Interviewer: The target is a HutD family protein from a Deltaproteobacteria bacterium.

Target sequence: MAREIERSTWRTQAWKNGLGVTHEIWREPDTEDFAVRVSLAEVTASGPFSQFPGYHRWTFFVGPASIKLGEVTLDEPGHHIWSPGTAPIHAELRGGPTRLLNVLARSDLIADYGETTSAVRFRFEVAQQRAWLYEPALVCDTAGCVWVAAKG

Starting binder: SEELFRELARDIADLVANSPGKTRDEVRNELYDIAEKYAKLNEMPILISKPKPRTHEIRTPEGRIIRFTIEN

Predicted structure:
Amino acid sequence: MAREIERSTWRTQAWKNGLGVTHEIWREPDTEDFAVRVSLAEVTASGPFSQFPGYHRWTFFVGPASIKLGEVTLDEPGHHIWSPGTAPIHAELRGGPTRLLNVLARSDLIADYGETTSAVRFRFEVAQQRAWLYEPALVCDTAGCVWVAAKG
Amino acid sequence: SEELFRELARDIADLVANSPGKTRDEVRNELYDIAEKYAKLNEMPILISKPKPRTHEIRTPEGRIIRFTIEN
């Protein structure tokens, strides 16, 4: 069944450096040693990303302003980077504050944007900024969405 | 190192050459298998980006770039 993860349930933390805010949308299992974590970052100043040894990281553009991550510019829905969680990435704001969706996952899960034939566990509607959880995973309309699925 | 980059480039060339007849999902999964191989076994983490819907760009820590397009 599909279940919306309501914005009122997202866990918000201000960054210690004052450069942004993170809204954690989903973490499974809900422990420090999670298999997957999805969060929406509101970035208000340039700076480095935190490092997450043992995880893969996807970072998707949500907007509205263009942002540079290392040498890569993100400025449209669907633009994203993947990196190991230990990769040193510096975010450079180009046109003001913006938002990014971060997915941290172990190697048995993947994320992407747009249509898929995979049964997805999670999807995030980029334009509406609404999040959905699927238990069990289902094939659904993922146009305009970031999604998470089992690799495979 | 130059040997690791050559191996990466061969793996990507093989991915592209073998992509006809595969789904977008299959190709993506194979791409991430390649990326994981170099991040774990060879300690050469790569950055993958999609500047356009069908275009991928891989960057090494030394700043080298492989750009490729997948048809599906």

All structures and binding effects here are computed, not measured.

Does predicted binding rise after Y32I?

Designer: No, it falls. Tyr32, on the binder's second helix, hydrogen-bonds to the target's Trp58 and rests against Trp58 and Trp82. Isoleucine has neither ring nor hydroxyl, which may explain why the complex can no longer be modelled confidently.

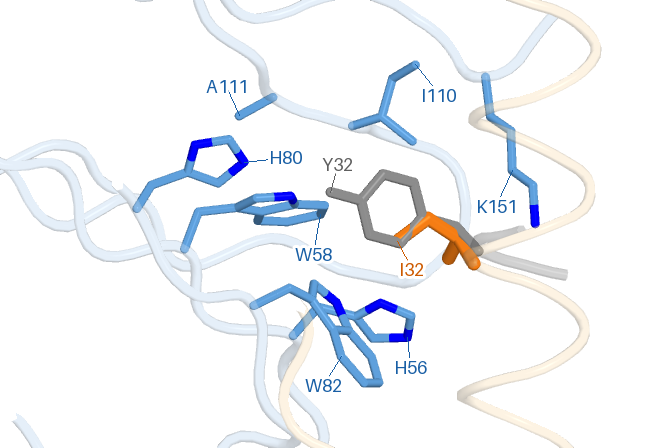
Y32I near target Trp58 and Trp82, with the old side chain gray, the new one orange and target residues blue. Throughout, dashed lines are the polar contacts of just the one model drawn; the discussion ignores those that don't recur across predictions.

Interviewer: Do R28K and D33E leave predicted binding better or worse than the running best?

Designer: Worse. On the same helix, Arg28 lies against the target's Ile110 and Trp147 and forms a salt bridge with Asp112, while Asp33 pairs with target Lys151. Both charges survive, yet the pose becomes uncertain. Side-chain shape and reach may matter, but neither mutation can be blamed alone.

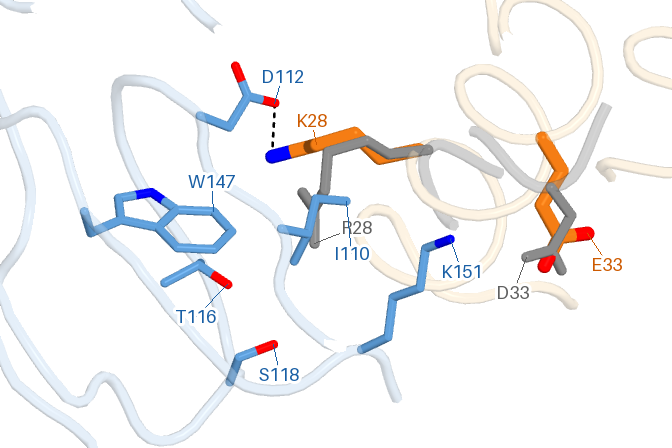
R28K and D33E with target Ile110, Asp112, Trp147 and Lys151.

Interviewer: Would K50Q with P51D likely compromise the binder's hold?

Designer: Unlikely; the predicted hold stays about the same. In this binder loop, Gln50 keeps lysine's contact with target His80 and adds a backbone hydrogen bond. Asp51 retains proline's backbone bond to target His79 and also leans on it. The extra contacts bring no clear benefit.

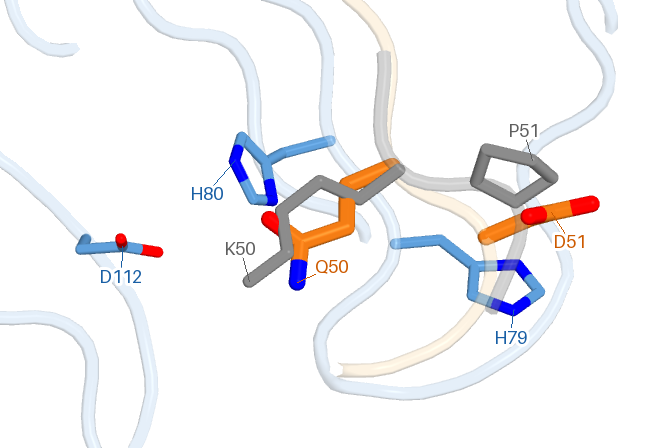
K50Q and P51D beside target His79 and His80.

Interviewer: Does D33Q raise predicted binding?

Designer: No, it lowers it, and no reliable pose emerges. Neutral glutamine cannot reproduce aspartate's salt bridge to target Lys151, so that charge pair probably helps position the helix.

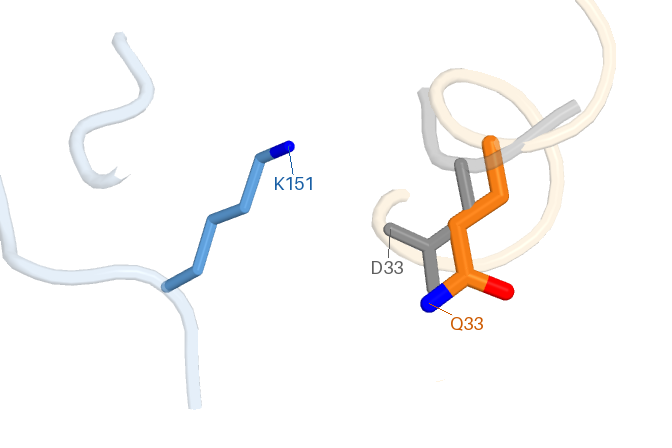
D33Q with target Lys151.

Interviewer: Is predicted binding better or worse with A35L?

Designer: Far better, and this becomes the running best. Like alanine, leucine meets target Trp82 from the second helix, but it offers the ring more hydrophobic surface.

The neighbours rearrange too. Binder Ala39 and Met44 take over from Pro45 against target Pro84, and Met44 also reaches Thr86. In the binder's first strand, Leu47 leaves target Ile81 and replaces Ile48 as Trp82's backbone partner. The gain may reflect this reseating as well as the larger side chain.

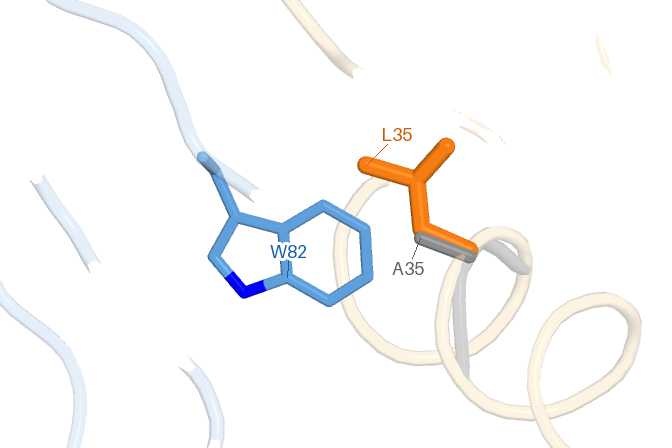
A35L beside target Trp82.

Interviewer: With Leu35 carried forward, would E36A and L47F likely weaken the hold?

Designer: Yes, the modelled hold weakens. The binder's helical Glu36 touches target His56, hydrogen-bonds to Ser107 and forms a salt bridge with Lys151. Alanine only grazes His56 and Trp82. Phe47 preserves leucine's backbone bond and packing with Trp82. The lost polar contacts are a plausible cause, though the two mutations aren't separated.

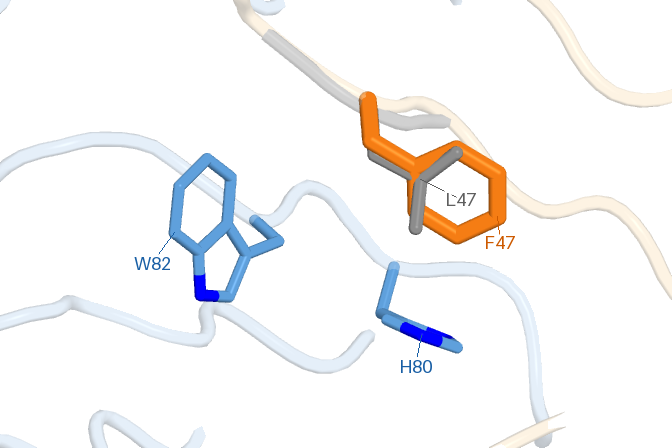
L47F with target His80 and Trp82.

Interviewer: Is binding expected to rise after N29D?

Designer: No, it falls sharply. Asn29, on the second helix, only brushes target Ile110, Lys151 and Gly152. Aspartate gains a hydrogen bond to Gly152's backbone, but farther away binder Met44 loses target Pro84 and Thr86, and Ile46 loses Ser83. The new bond may come at the expense of the overall fit.

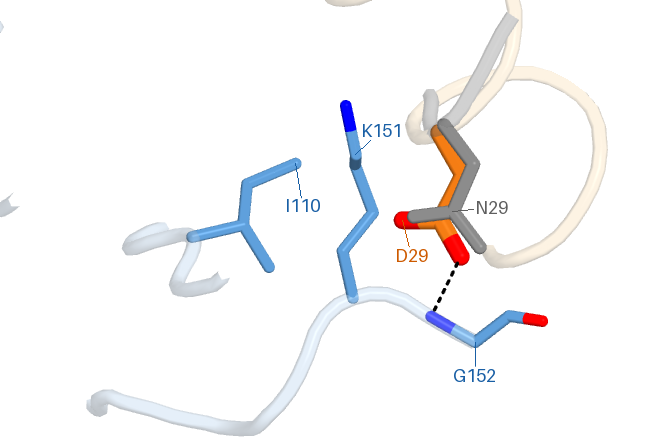
N29D near target Ile110, Lys151 and Gly152.

Interviewer: How do P45M and L47F compare with the running best?

Designer: Predicted binding is far worse. Pro45, in the loop before the binder's first strand, now hardly meets the target. Methionine reaches target Trp82, and Phe47 again keeps leucine's contacts. However, binder Met44 trades target Pro84 for Pro88, and Ile46 leaves Ser83. The loop seems displaced, though either mutation could be responsible.

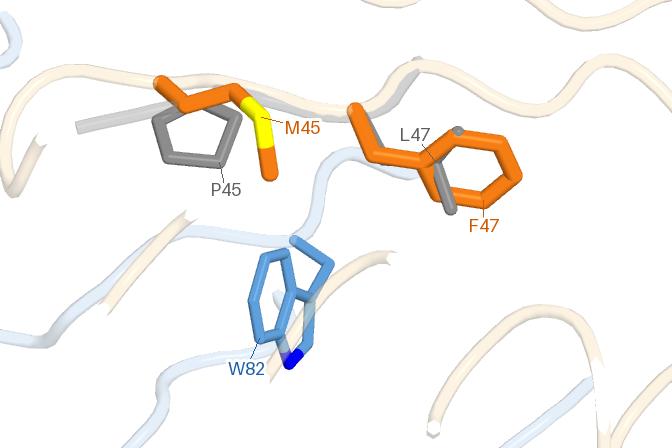
P45M and L47F around target Trp82.

Interviewer: Would P45T alone likely loosen the hold?

Designer: Yes, it likely would. Threonine skims target Trp82, Ser83 and Pro84 just as proline does, but binder Ala39 loses Pro84 and Ile46 loses Ser83. Proline's ring restricts the backbone, so it may serve to position its neighbours.

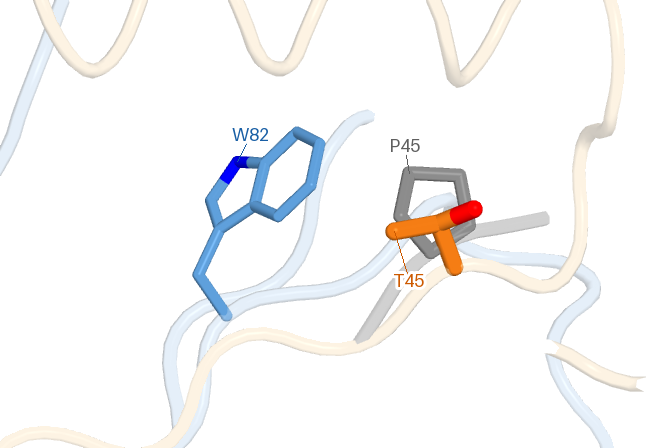
P45T near target Trp82.

Interviewer: Does computed binding rise with K50L?

Designer: No, it drops. In the running best, the binder's Lys50 lies against target His79, and leucine does likewise, while binder Met44 loses target Ala87. The local contacts don't explain the decline.

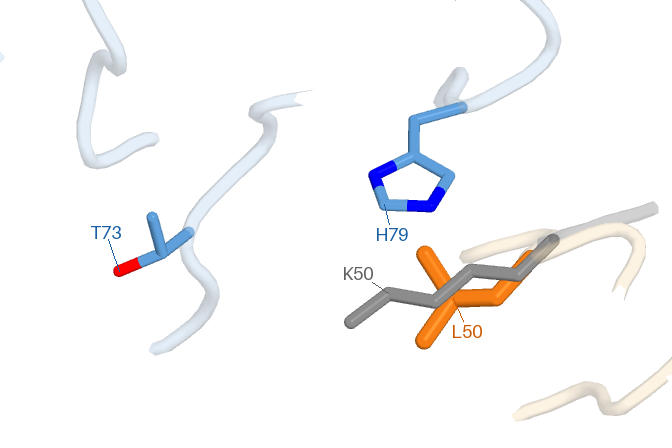
K50L with target Thr73 and His79.

Interviewer: Is K50I predicted to be better or worse than the running best?

Designer: Far worse, although it also keeps the contact with target His79. Both hydrophobic replacements fare poorly, whereas glutamine was tolerated alongside P51D in the starting design. This loop position may prefer a flexible, polar side chain, and isoleucine's branching near the backbone could add strain.

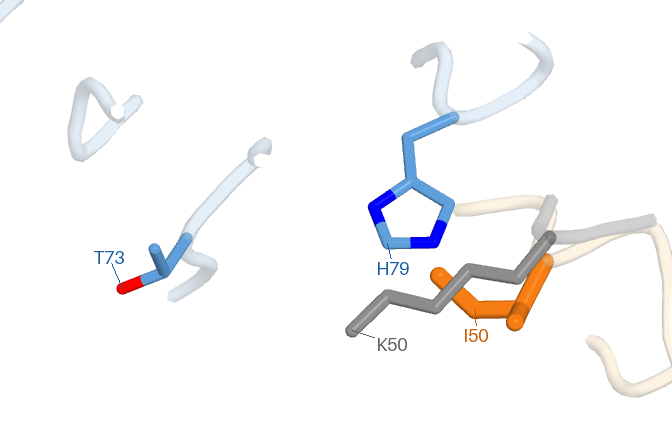
K50I with target Thr73 and His79.

Interviewer: Would P45S likely compromise the hold?

Designer: Yes, severely, in the prediction. Serine keeps only a glancing contact with target Trp82. Binder Ala39 and Met44 both leave target Pro84, and Met44 also leaves Thr86. Every replacement tried for Pro45 accompanies lost packing nearby, consistent with proline shaping this loop.

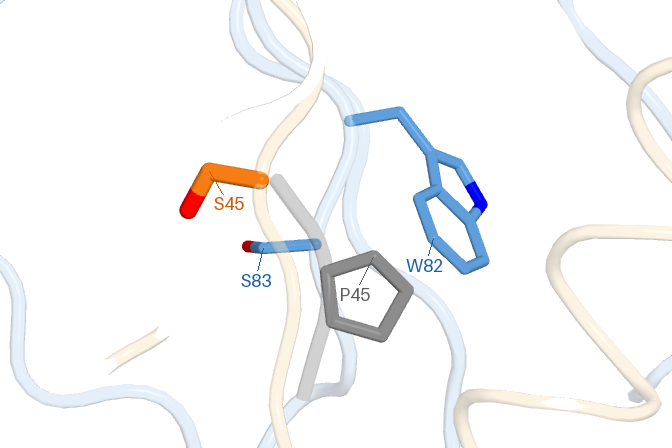
P45S near target Trp82 and Ser83, with the old binder laid onto the new pose.

Interviewer: Does R54F increase predicted binding?

Designer: No, it decreases it. Neither arginine nor phenylalanine makes a lasting target contact from this binder loop position. Exposing an oily ring without a partner may be costly, but the contacts offer no explanation.

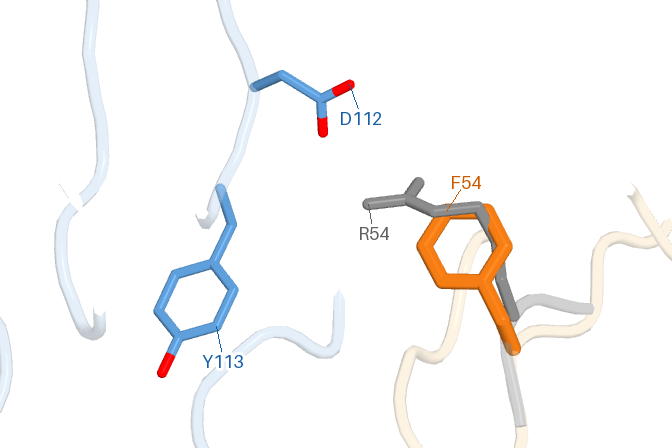
R54F with target Asp112 and Tyr113.

Interviewer: Do E36Q and I46M leave modelled binding better or worse?

Designer: Far worse. Gln36 still touches target His56 and hydrogen-bonds to Ser107, now through that residue's backbone, but the Lys151 salt bridge becomes a hydrogen bond. On the first strand, Met46 exchanges isoleucine's contacts with target Ser83 and Ala87 for Ile89. Binder Ala39 also loses target Pro84. Both trials removing Glu36's charge decline, though each includes another mutation.

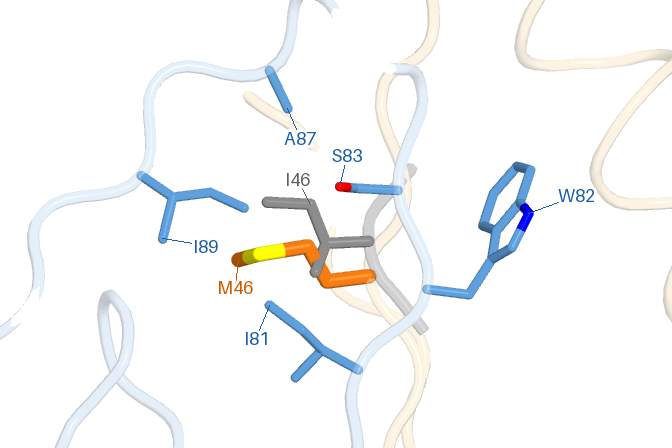
I46M among target Ser83, Ala87 and Ile89.

Interviewer: Would R54N likely weaken the hold?

Designer: Unlikely; it probably stays the same. Asparagine, like arginine, has no steady partner on the target. Set beside phenylalanine, this suggests that being polar matters more here than being positively charged.

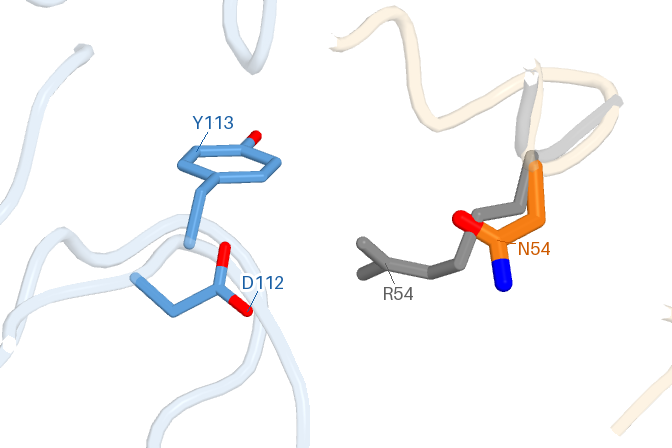
R54N with target Asp112 and Tyr113.

Interviewer: Does predicted binding rise after E43F and P53G?

Designer: Yes, it rises, making this the running best. Both positions lie in binder loops, with no persistent target contact before or after. Binder Tyr32 gains target Ile110 and Met44 loses Ala87, but both shifts also occur in weaker designs. The contacts leave the gain unexplained, and neither mutation can claim it alone.

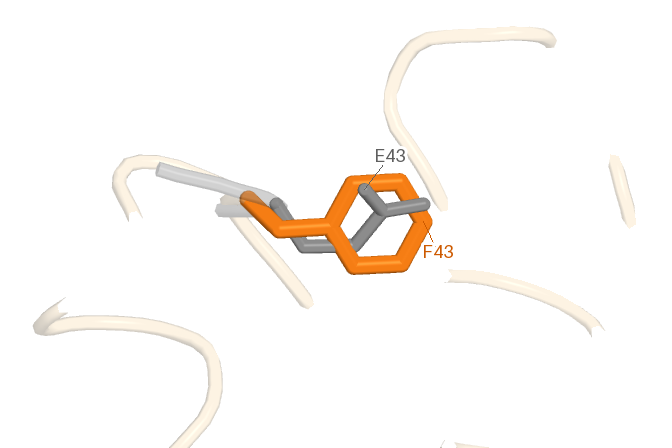
E43F, with no target residue close enough to be drawn.

Interviewer: Which design is best overall?

Designer: The one carrying A35L, E43F and P53G. Its interface is modelled confidently, and it is predicted to bind far better than the start.

Final binder: SEELFRELARDIADLVANSPGKTRDEVRNELYDILEKYAKLNFMPILISKPKGRTHEIRTPEGRIIRFTIEN

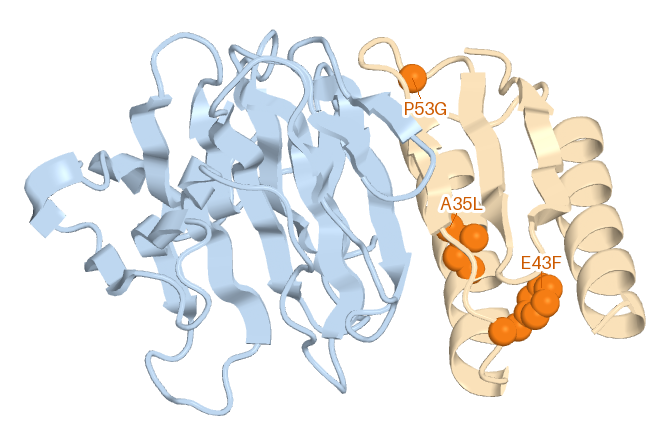
The final complex, with the target pale blue, the binder pale orange and side chains that differ from the start as orange spheres.

Interviewer: What does this target want from a binder?

Designer: The predictions favor a helix that covers the target's Trp58 and Trp82, with tyrosine at binder position 32 and the hydrophobic bulk of leucine at 35. Charge pairs surround that patch: binder Asp33 and Glu36 with target Lys151, Arg28 with Asp112, and Arg24 with Glu115. Binder Asp25 adds hydrogen bonds to target Thr116 and Thr117. Of these polar residues, only Asp33 is tested alone.

Alongside the helix, the modelled binder pairs its strand backbone with the target's, Leu47 to Trp82 and Ser49 to His80. Proline is favored at 45, apparently to keep binder Ala39 and Met44 against target Pro84.

The predictions argue against removing Tyr32's ring, neutralizing Asp33 and possibly Glu36, introducing aspartate at 29, replacing Pro45, or putting hydrophobic side chains at 50 or 54.